Interviewer: The target is a DUF2653 domain-containing protein, and the binder is a nanobody, numbered sequentially rather than by an antibody scheme.

Target sequence: METIKISEQELINALCIYIAEKRQVGPEEVLVELMYDDDYGFSAEVEVNGRQQILIQANLIEALRLLLDREYNVNPFAARLQLELDDEEGIYALAKFNNSDD

Starting nanobody: EVQVVESGGGLVQPGGSLRLSCAASGFSLSTKKYLLGWYRQAPGNQHERVAIIFGTDGTYYPDSVKGRFTISRDNAKNTGYLQMNSLKSEDTAVYYCAASPFDGWDLSYWGQGTQVTVSS

The two are predicted to dock like this:
């Protein structure tokens, strides 16, 4: 498969796990809301124990690479990761793998 | 010393209007380094986001307040506002203003809150 589609719910779950590890809490304790702005790009508001922070696109990509490594068992740096916004699909990601002999 | 201080809360009847203010210091509301948001918490509930404004005037509202609440800012006064119209009893809560660093590292800075009570 040359492309893995990572749904909005999978992205949210990946961010929950990513933050849960950094804050030493369970993933179920992390609240995530994805955002998009034409000038700011993709970001997420996360909340743990009443404390909030804003994750930027670099953080979202880092969480996606963790997801690829742990859940998909692929080399997370072999993919080109793209965040997308769609009226019906919401905010989702594509992991694109090249079929190169190099 | 980033700070935000809320004001303008009070008692209002259902269907009424109220305007909250968020005085910011230690940063400029026009910067891309921070987002300004309004949140609320009723007893027994978690914080609910009710409005976000980006430094480029992009805004976000959840469905529960869309069309009734408007976030804005006055850069000259370095002050944000939440205009709340068509208020309902379920809007009763402590309202907080927060300045959120757009850096992926630091926690948001919260005010101490202002009480809004919607009651007959």
């Amino acid at each position: 498969m040359e492309t893995i589609k990572i749904s909005e719910q999978e992205l949210i779950n990946a961010l929950c796990i990513y933050i849960a590890e950094k804050r030493q809490v369970g993933p179920e304790e992390v609240l995530v809301e994805l955002m998009y702005d034409d000038d700011y790009g993709f970001s997420a508001e996360v909340e743990v124990n009443g404390r909030q922070q804003i994750l930027i696109q670099a953080n979202l990509i880092e969480a996606l690479r963790l997801l690829l490594d742990r859940e998909y068992n692929v080399n997370p740096f072999a993919a080109r990761l793209q965040l997308e916004l769609d009226d019906e699909e919401g905010i989702y990601a594509l992991a694109k793998f090249n079929n190169s002999d190099d | 010393e980033v700070q935000v201080v809320e004001s303008g809360g009070g008692l209002v009847q259902p269907g009424g209007s109220l305007r909250l203010s968020c005085a910011a210091s230690g940063f400029s509301l026009s910067t891309k380094k921070y987002l300004l948001g309004w949140y609320r918490q009723a007893p027994g509930n978690q914080h609910e986001r009710v409005a976000i404004i980006f430094g480029t005037d992009g805004t976000y509202y959840p469905d529960s307040v869309k069309g009734r609440f408007t976030i804005s800012r006055d850069n000259a006064k370095n002050t944000g506002y939440l205009q709340m119209n068509s208020l309902k009893s379920e809007d009763t809560a402590v309202y907080y203003c927060a300045a959120s660093p757009f850096d992926g590292w630091d926690l948001s800075y919260w005010g101490q809150g202002t009480q809004v009570t919607v009651s007959s």

Where do they meet?

Designer: Mostly along the target's strands, where M35, Y40 and I54 offer packing surfaces among the polar E33, D37, E45 and Q52. Every structure and outcome here is computed, and none is measured.

Interviewer: The start is our incumbent, the design to beat. How does the candidate F54L+G55S+L107D compare?

Designer: In CDR2, F54 rests against target M35, D37 and Y40, and G55's backbone hydrogen-bonds to that tyrosine. In CDR3, L107 meets target R51. The candidate ranks far worse. It has no reliable pose, and no single substitution can be blamed.

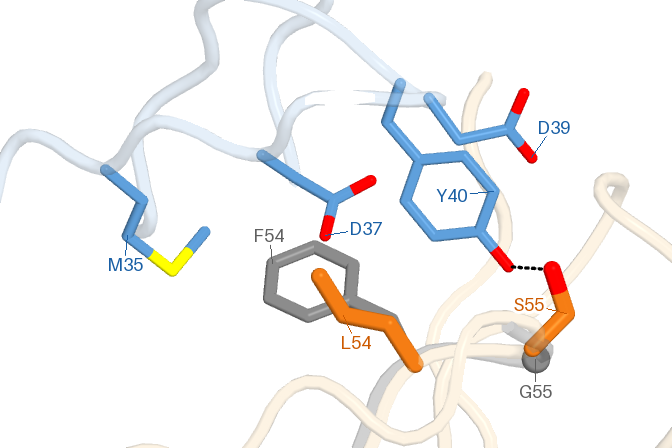
F54L and G55S near target M35, D37 and Y40, with old side chains gray, new ones orange and target residues blue. Here and below, any dashes link polar atoms that lie close in one sampled model; only those that persist from model to model count as bonds in the text.

Interviewer: What about G58T+S100I+P101I?

Designer: CDR2's G58 grazes target D37. In CDR3, S100 hydrogen-bonds to target Q52 and touches I54, which binder P101 only brushes. The predicted loss is large. Added bulk may crowd the loops, but the placement is too uncertain to tell.

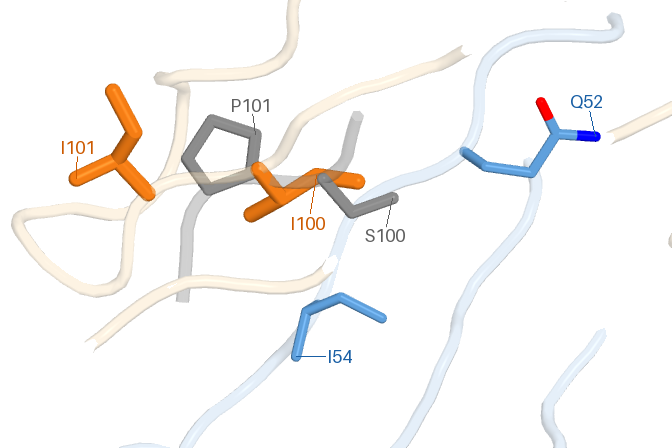
S100I and P101I beside target Q52 and I54.

Interviewer: And G104H, also in CDR3?

Designer: G104 pairs backbone to backbone with target I54. Predicted affinity falls sharply, and no clear binding mode emerges. That close approach probably leaves little room for a side chain.

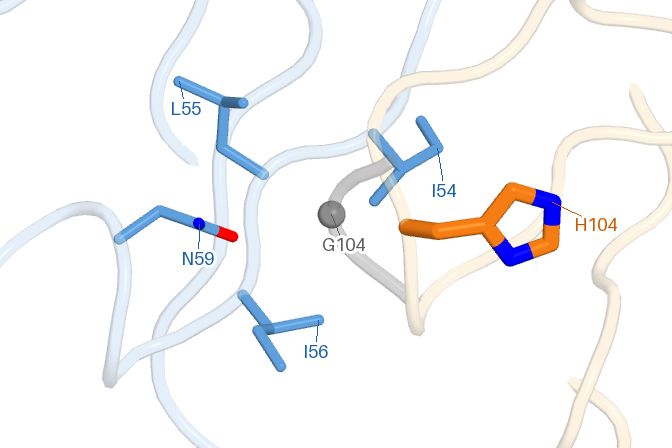
G104H overlaid on the incumbent's pose, near target I54, L55 and I56.

Interviewer: Further along that loop, what does S108Y do?

Designer: S108 hydrogen-bonds to both backbone and side chain of target Q52. Tyrosine is far inferior by the score. The complex is unresolved, perhaps because a ring cannot fit where serine does.

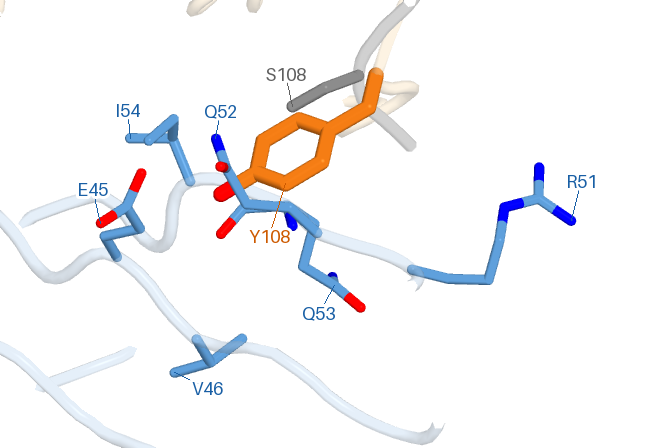
S108Y overlaid on the incumbent's pose, near target E45 and Q52.

Interviewer: How does P101L fare?

Designer: P101 hardly reaches target I54, yet replacing it is expected to hurt badly. With no dependable pose, contacts cannot explain this; proline's rigidity may shape CDR3.

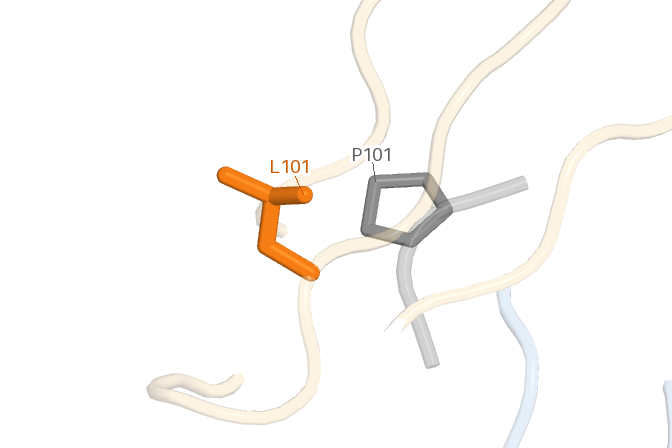
P101L, with no target residue close enough to draw.

Interviewer: What about F54L alone?

Designer: The F54 ring lies against target M35, D37 and Y40. Leucine ranks far worse and leaves the docking uncertain, suggesting that a branched chain cannot replace a flat aromatic face.

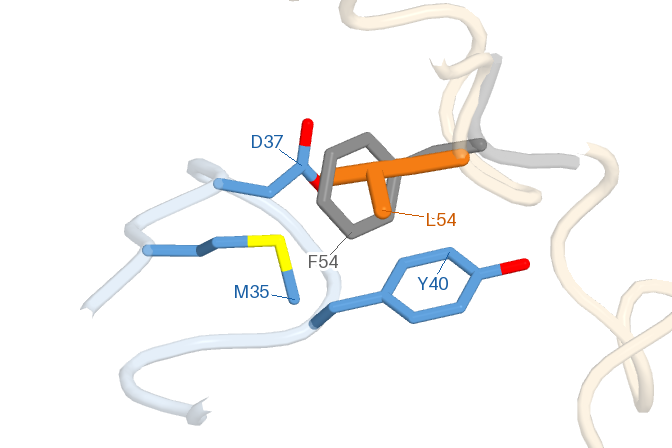
F54L overlaid on the incumbent's pose, near target M35, D37 and Y40.

Interviewer: And next door, G55I?

Designer: G55 contacts target Y40 through a backbone hydrogen bond. This is a large predicted loss, without a settled pose. The turn may need glycine's flexibility or size, consistent with the earlier candidate containing G55S.

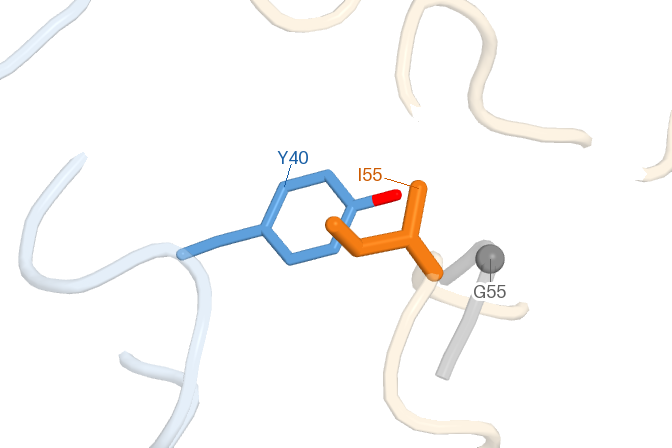
G55I overlaid on the incumbent's pose, beside target Y40.

Interviewer: What happens with T56S?

Designer: T56, in CDR2, leans on D39 in a target loop. Serine ranks better, making this the incumbent. It keeps that contact and adds a hydrogen bond to target D37, possibly because the hydroxyl turns more freely without threonine's methyl group.

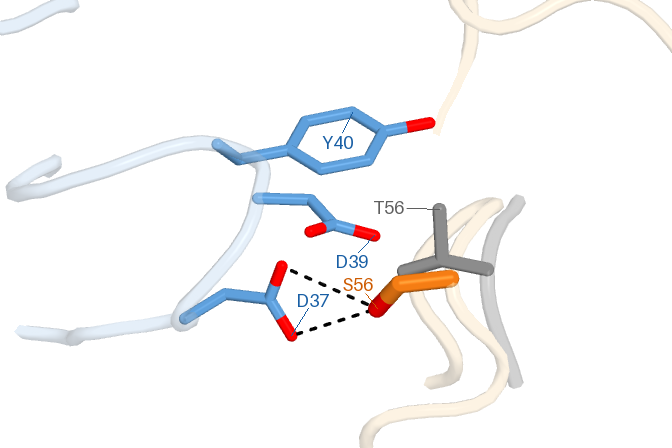
T56S among target D37, D39 and Y40.

Interviewer: From there, how does S56N+P101W+S108Y do?

Designer: S56 bonds to target D37, P101 skims target I54, and S108 bonds to target Q52. Predicted affinity falls steeply, with no trustworthy pose. S108Y is damaging alone and may suffice to explain it.

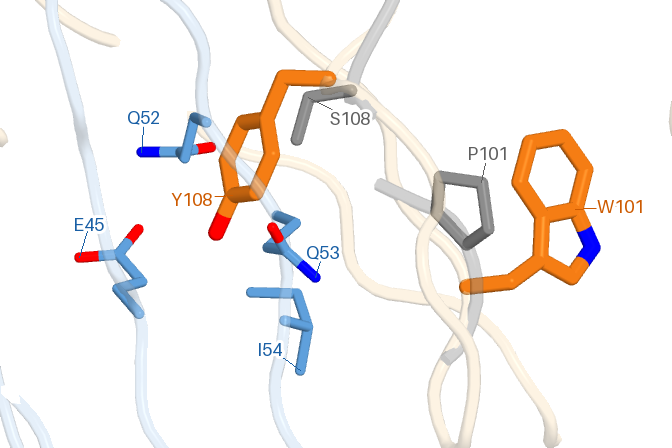
S108Y and P101W overlaid on the incumbent's pose, near target Q52 and I54.

Interviewer: And S100I+L107A+S108R?

Designer: Both serines hydrogen-bond to target Q52, while L107 touches target R51. The candidate is far inferior by the score. R108 gains a salt bridge to target E45, but A107 has no stable contact, and binder I100, Y39 and W110 all lose interactions with target Q52. Disrupting that network probably outweighs the new bridge and some added framework contacts.

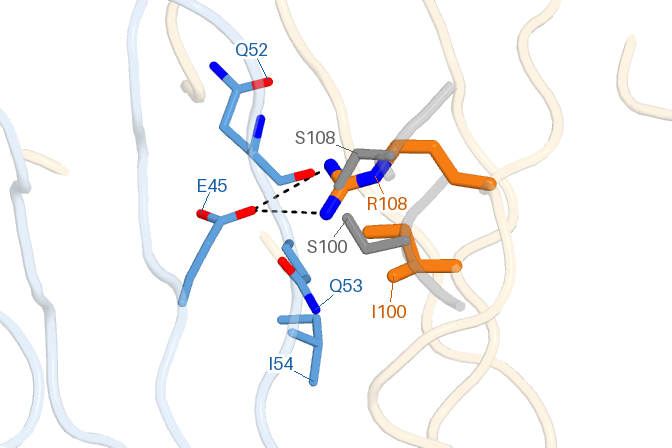
S108R and S100I near target E45, Q52 and I54.

Interviewer: What of F102V+D103W+G104M, within CDR3?

Designer: F102 nestles among target Y40, S43, I54 and I56, and D103 brushes the last two. G104's backbone bonds to target Q53 and I54. Together the substitutions are expected to hurt greatly. No convincing complex forms, plausibly because both the ring and the glycine are gone.

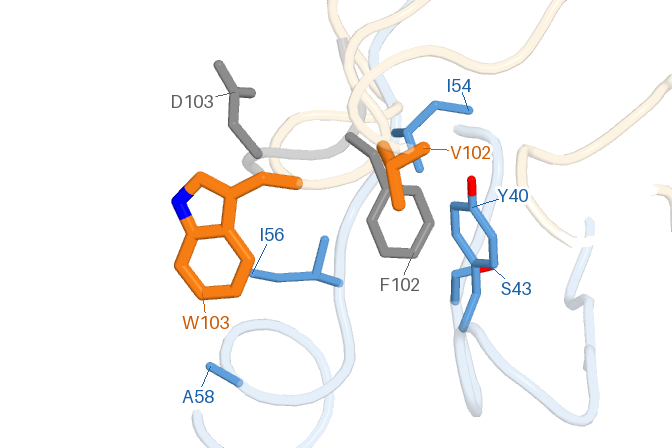
D103W and F102V overlaid on the incumbent's pose, near target Y40, I54 and I56.

Interviewer: How about S100K?

Designer: S100 bonds to target Q52 and rests on I54. Predicted affinity rises, so K100 joins S56 in the incumbent. Lysine preserves both contacts and adds a salt bridge to target E45. Its reach and charge likely suit this acidic spot, although binder R49 loses its bridge to target E33 and binder S108 loses some contact with Q52.

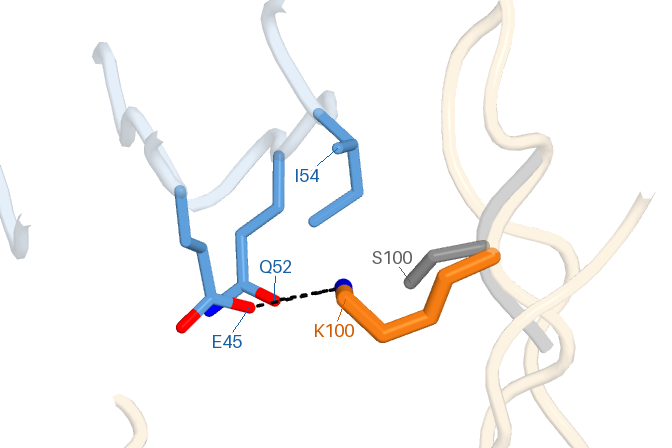
S100K beside target E45, Q52 and I54.

Interviewer: With lysine in place, what does S108Q do?

Designer: S108 still hydrogen-bonds to the backbone of target Q52. Glutamine ranks far worse, with no secure placement. Alongside tyrosine and arginine, it suggests that this position needs smallness, beyond mere polarity.

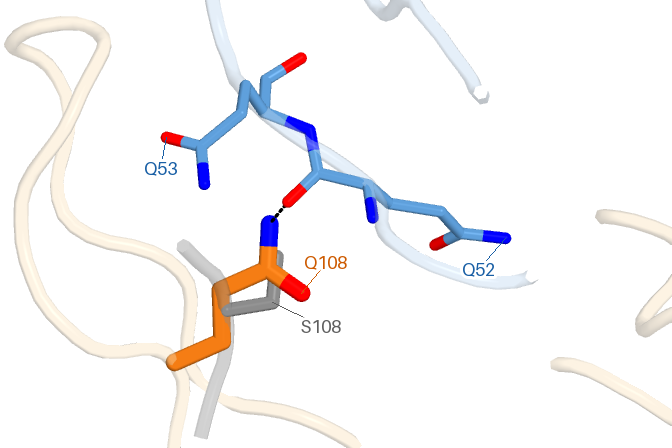
S108Q beside target Q52 and Q53.

Interviewer: And Y60F+D103G+G104R?

Designer: CDR2's Y60 touches target M35 and bonds to the backbone of Y36. Binder D103 is peripheral, while G104 bonds to target Q53 and I54. A large predicted loss follows, and the pose is undetermined. G104R is the likeliest cause, since every candidate lacking that glycine fares badly.

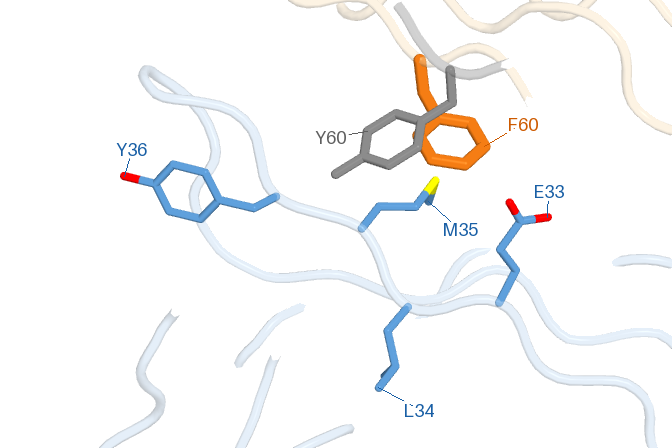
Y60F near target M35 and Y36.

Interviewer: What about Y60I+F102Y+W105E?

Designer: Y60 contacts target M35 and Y36, F102 sits among target Y40, S43, I54 and I56, and CDR3's W105 grazes target Q53 and I54. This candidate is superior by the score and becomes the incumbent. Y102 keeps the ring's packing and adds a hydrogen bond to target Y40's backbone. I60 still meets target M35 but gives up the bond to Y36, and E105 remains marginal. Binder R49 also regains its bridge to target E33. The new hydroxyl may help by anchoring the ring, but none of these substitutions is tested alone.

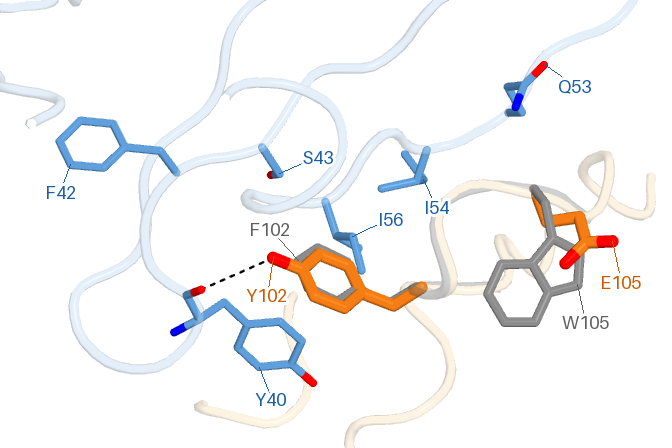
F102Y and W105E near target Y40, S43, Q53 and I54.

Interviewer: How does K100I+D103Y+L107Y compare with that?

Designer: K100 engages target E45, Q52 and I54, D103 skims target I54 and I56, and L107 meets target R51. Predicted affinity falls a long way. Y103 finds new packing, including target R23 and L55, and Y107 keeps the R51 contact. However, the lysine's salt bridge disappears, as do the bonds from binder G104 to target I54 and binder Y39 to target Q52. Extra surface apparently cannot repay those polar interactions.

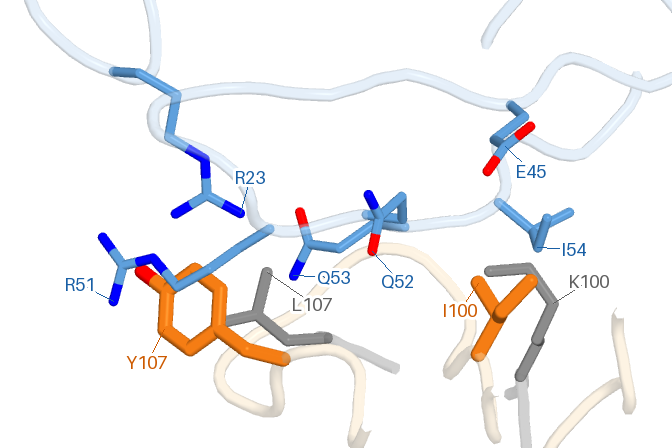
K100I and L107Y near target E45, R51 and Q52.

Interviewer: What does G58A do?

Designer: G58 only just reaches target D37. Alanine ranks worse, though less drastically. It remains peripheral, while binder S56 loses the incumbent's contact with target Y40, so the methyl may nudge CDR2 out of position.

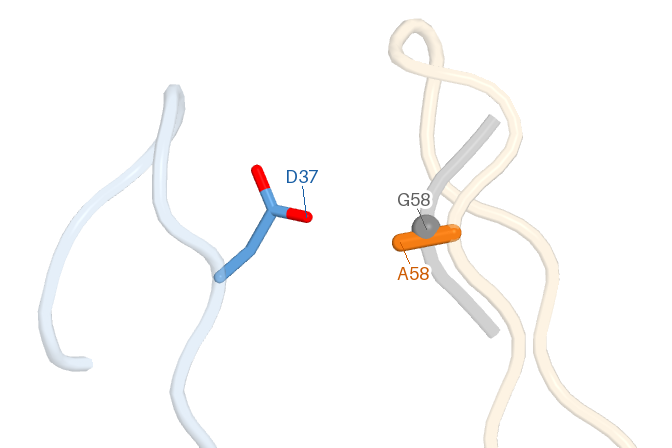
G58A beside target D37.

Interviewer: And Y102P?

Designer: Y102 bonds to target Y40's backbone and lies against Y40, S43, I54 and I56. Proline brings a large predicted loss and no credible pose. It removes the aromatic ring and probably distorts the loop.

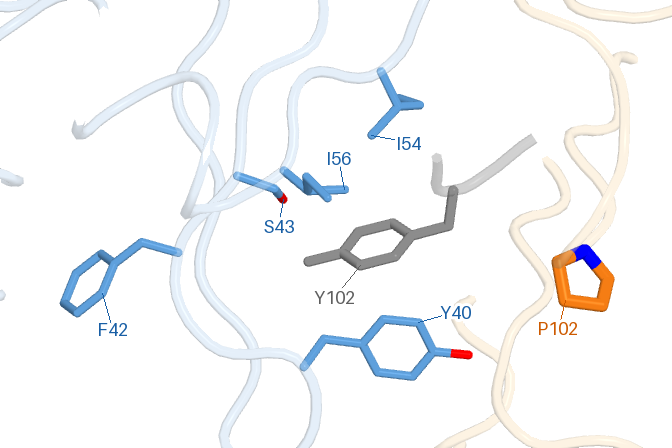
Y102P overlaid on the incumbent's pose, near target Y40, S43, I54 and I56.

Interviewer: How does F54M fare?

Designer: F54 still covers target M35, D37 and Y40. Methionine is expected to hurt severely. As with leucine, the docking is uncertain, so hydrophobicity without the ring seems insufficient.

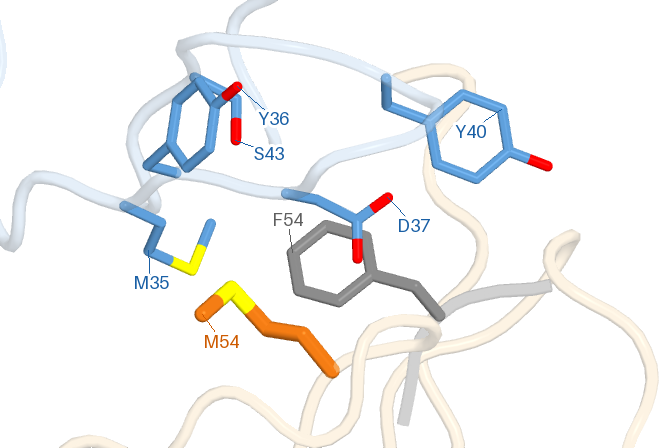
F54M near target M35, D37 and Y40.

Interviewer: Which design is best overall?

Designer: The one carrying T56S+Y60I+S100K+F102Y+W105E. It ranks far better than the start, and its interface is predicted with confidence.

Final sequence: EVQVVESGGGLVQPGGSLRLSCAASGFSLSTKKYLLGWYRQAPGNQHERVAIIFGSDGTIYPDSVKGRFTISRDNAKNTGYLQMNSLKSEDTAVYYCAAKPYDGEDLSYWGQGTQVTVSS

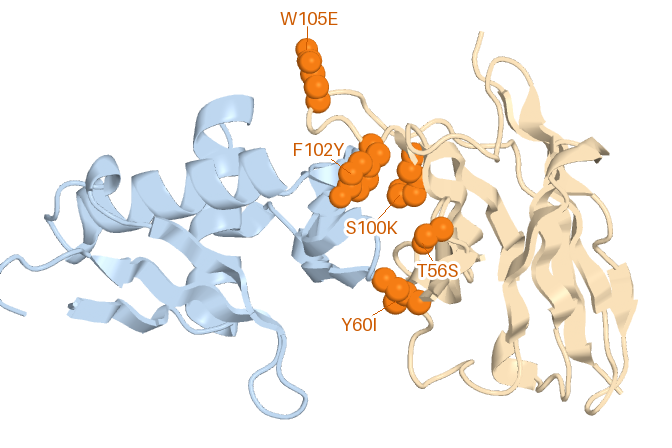
The final complex, with the target pale blue, the binder pale orange and side chains differing from the start as orange spheres.

Interviewer: What does this target want from a binder?

Designer: The predictions favor aromatic rings around target Y40: phenylalanine at binder position 54 and tyrosine at 102, though the latter's advantage is not isolated. They favor serine at 56 to bond with target D37, and lysine at 100 to reach target E45 and Q52. Framework residues Y39, R49 and W110 support that same polar patch.

They also favor keeping binder G104 and S108 small where backbones pair with the target strand, and retaining G55, G58 and P101, probably for loop shape. They argue against bulk at those positions, nonaromatic replacements for the rings, and trading the bonds around target E45 and Q52 for contacts elsewhere.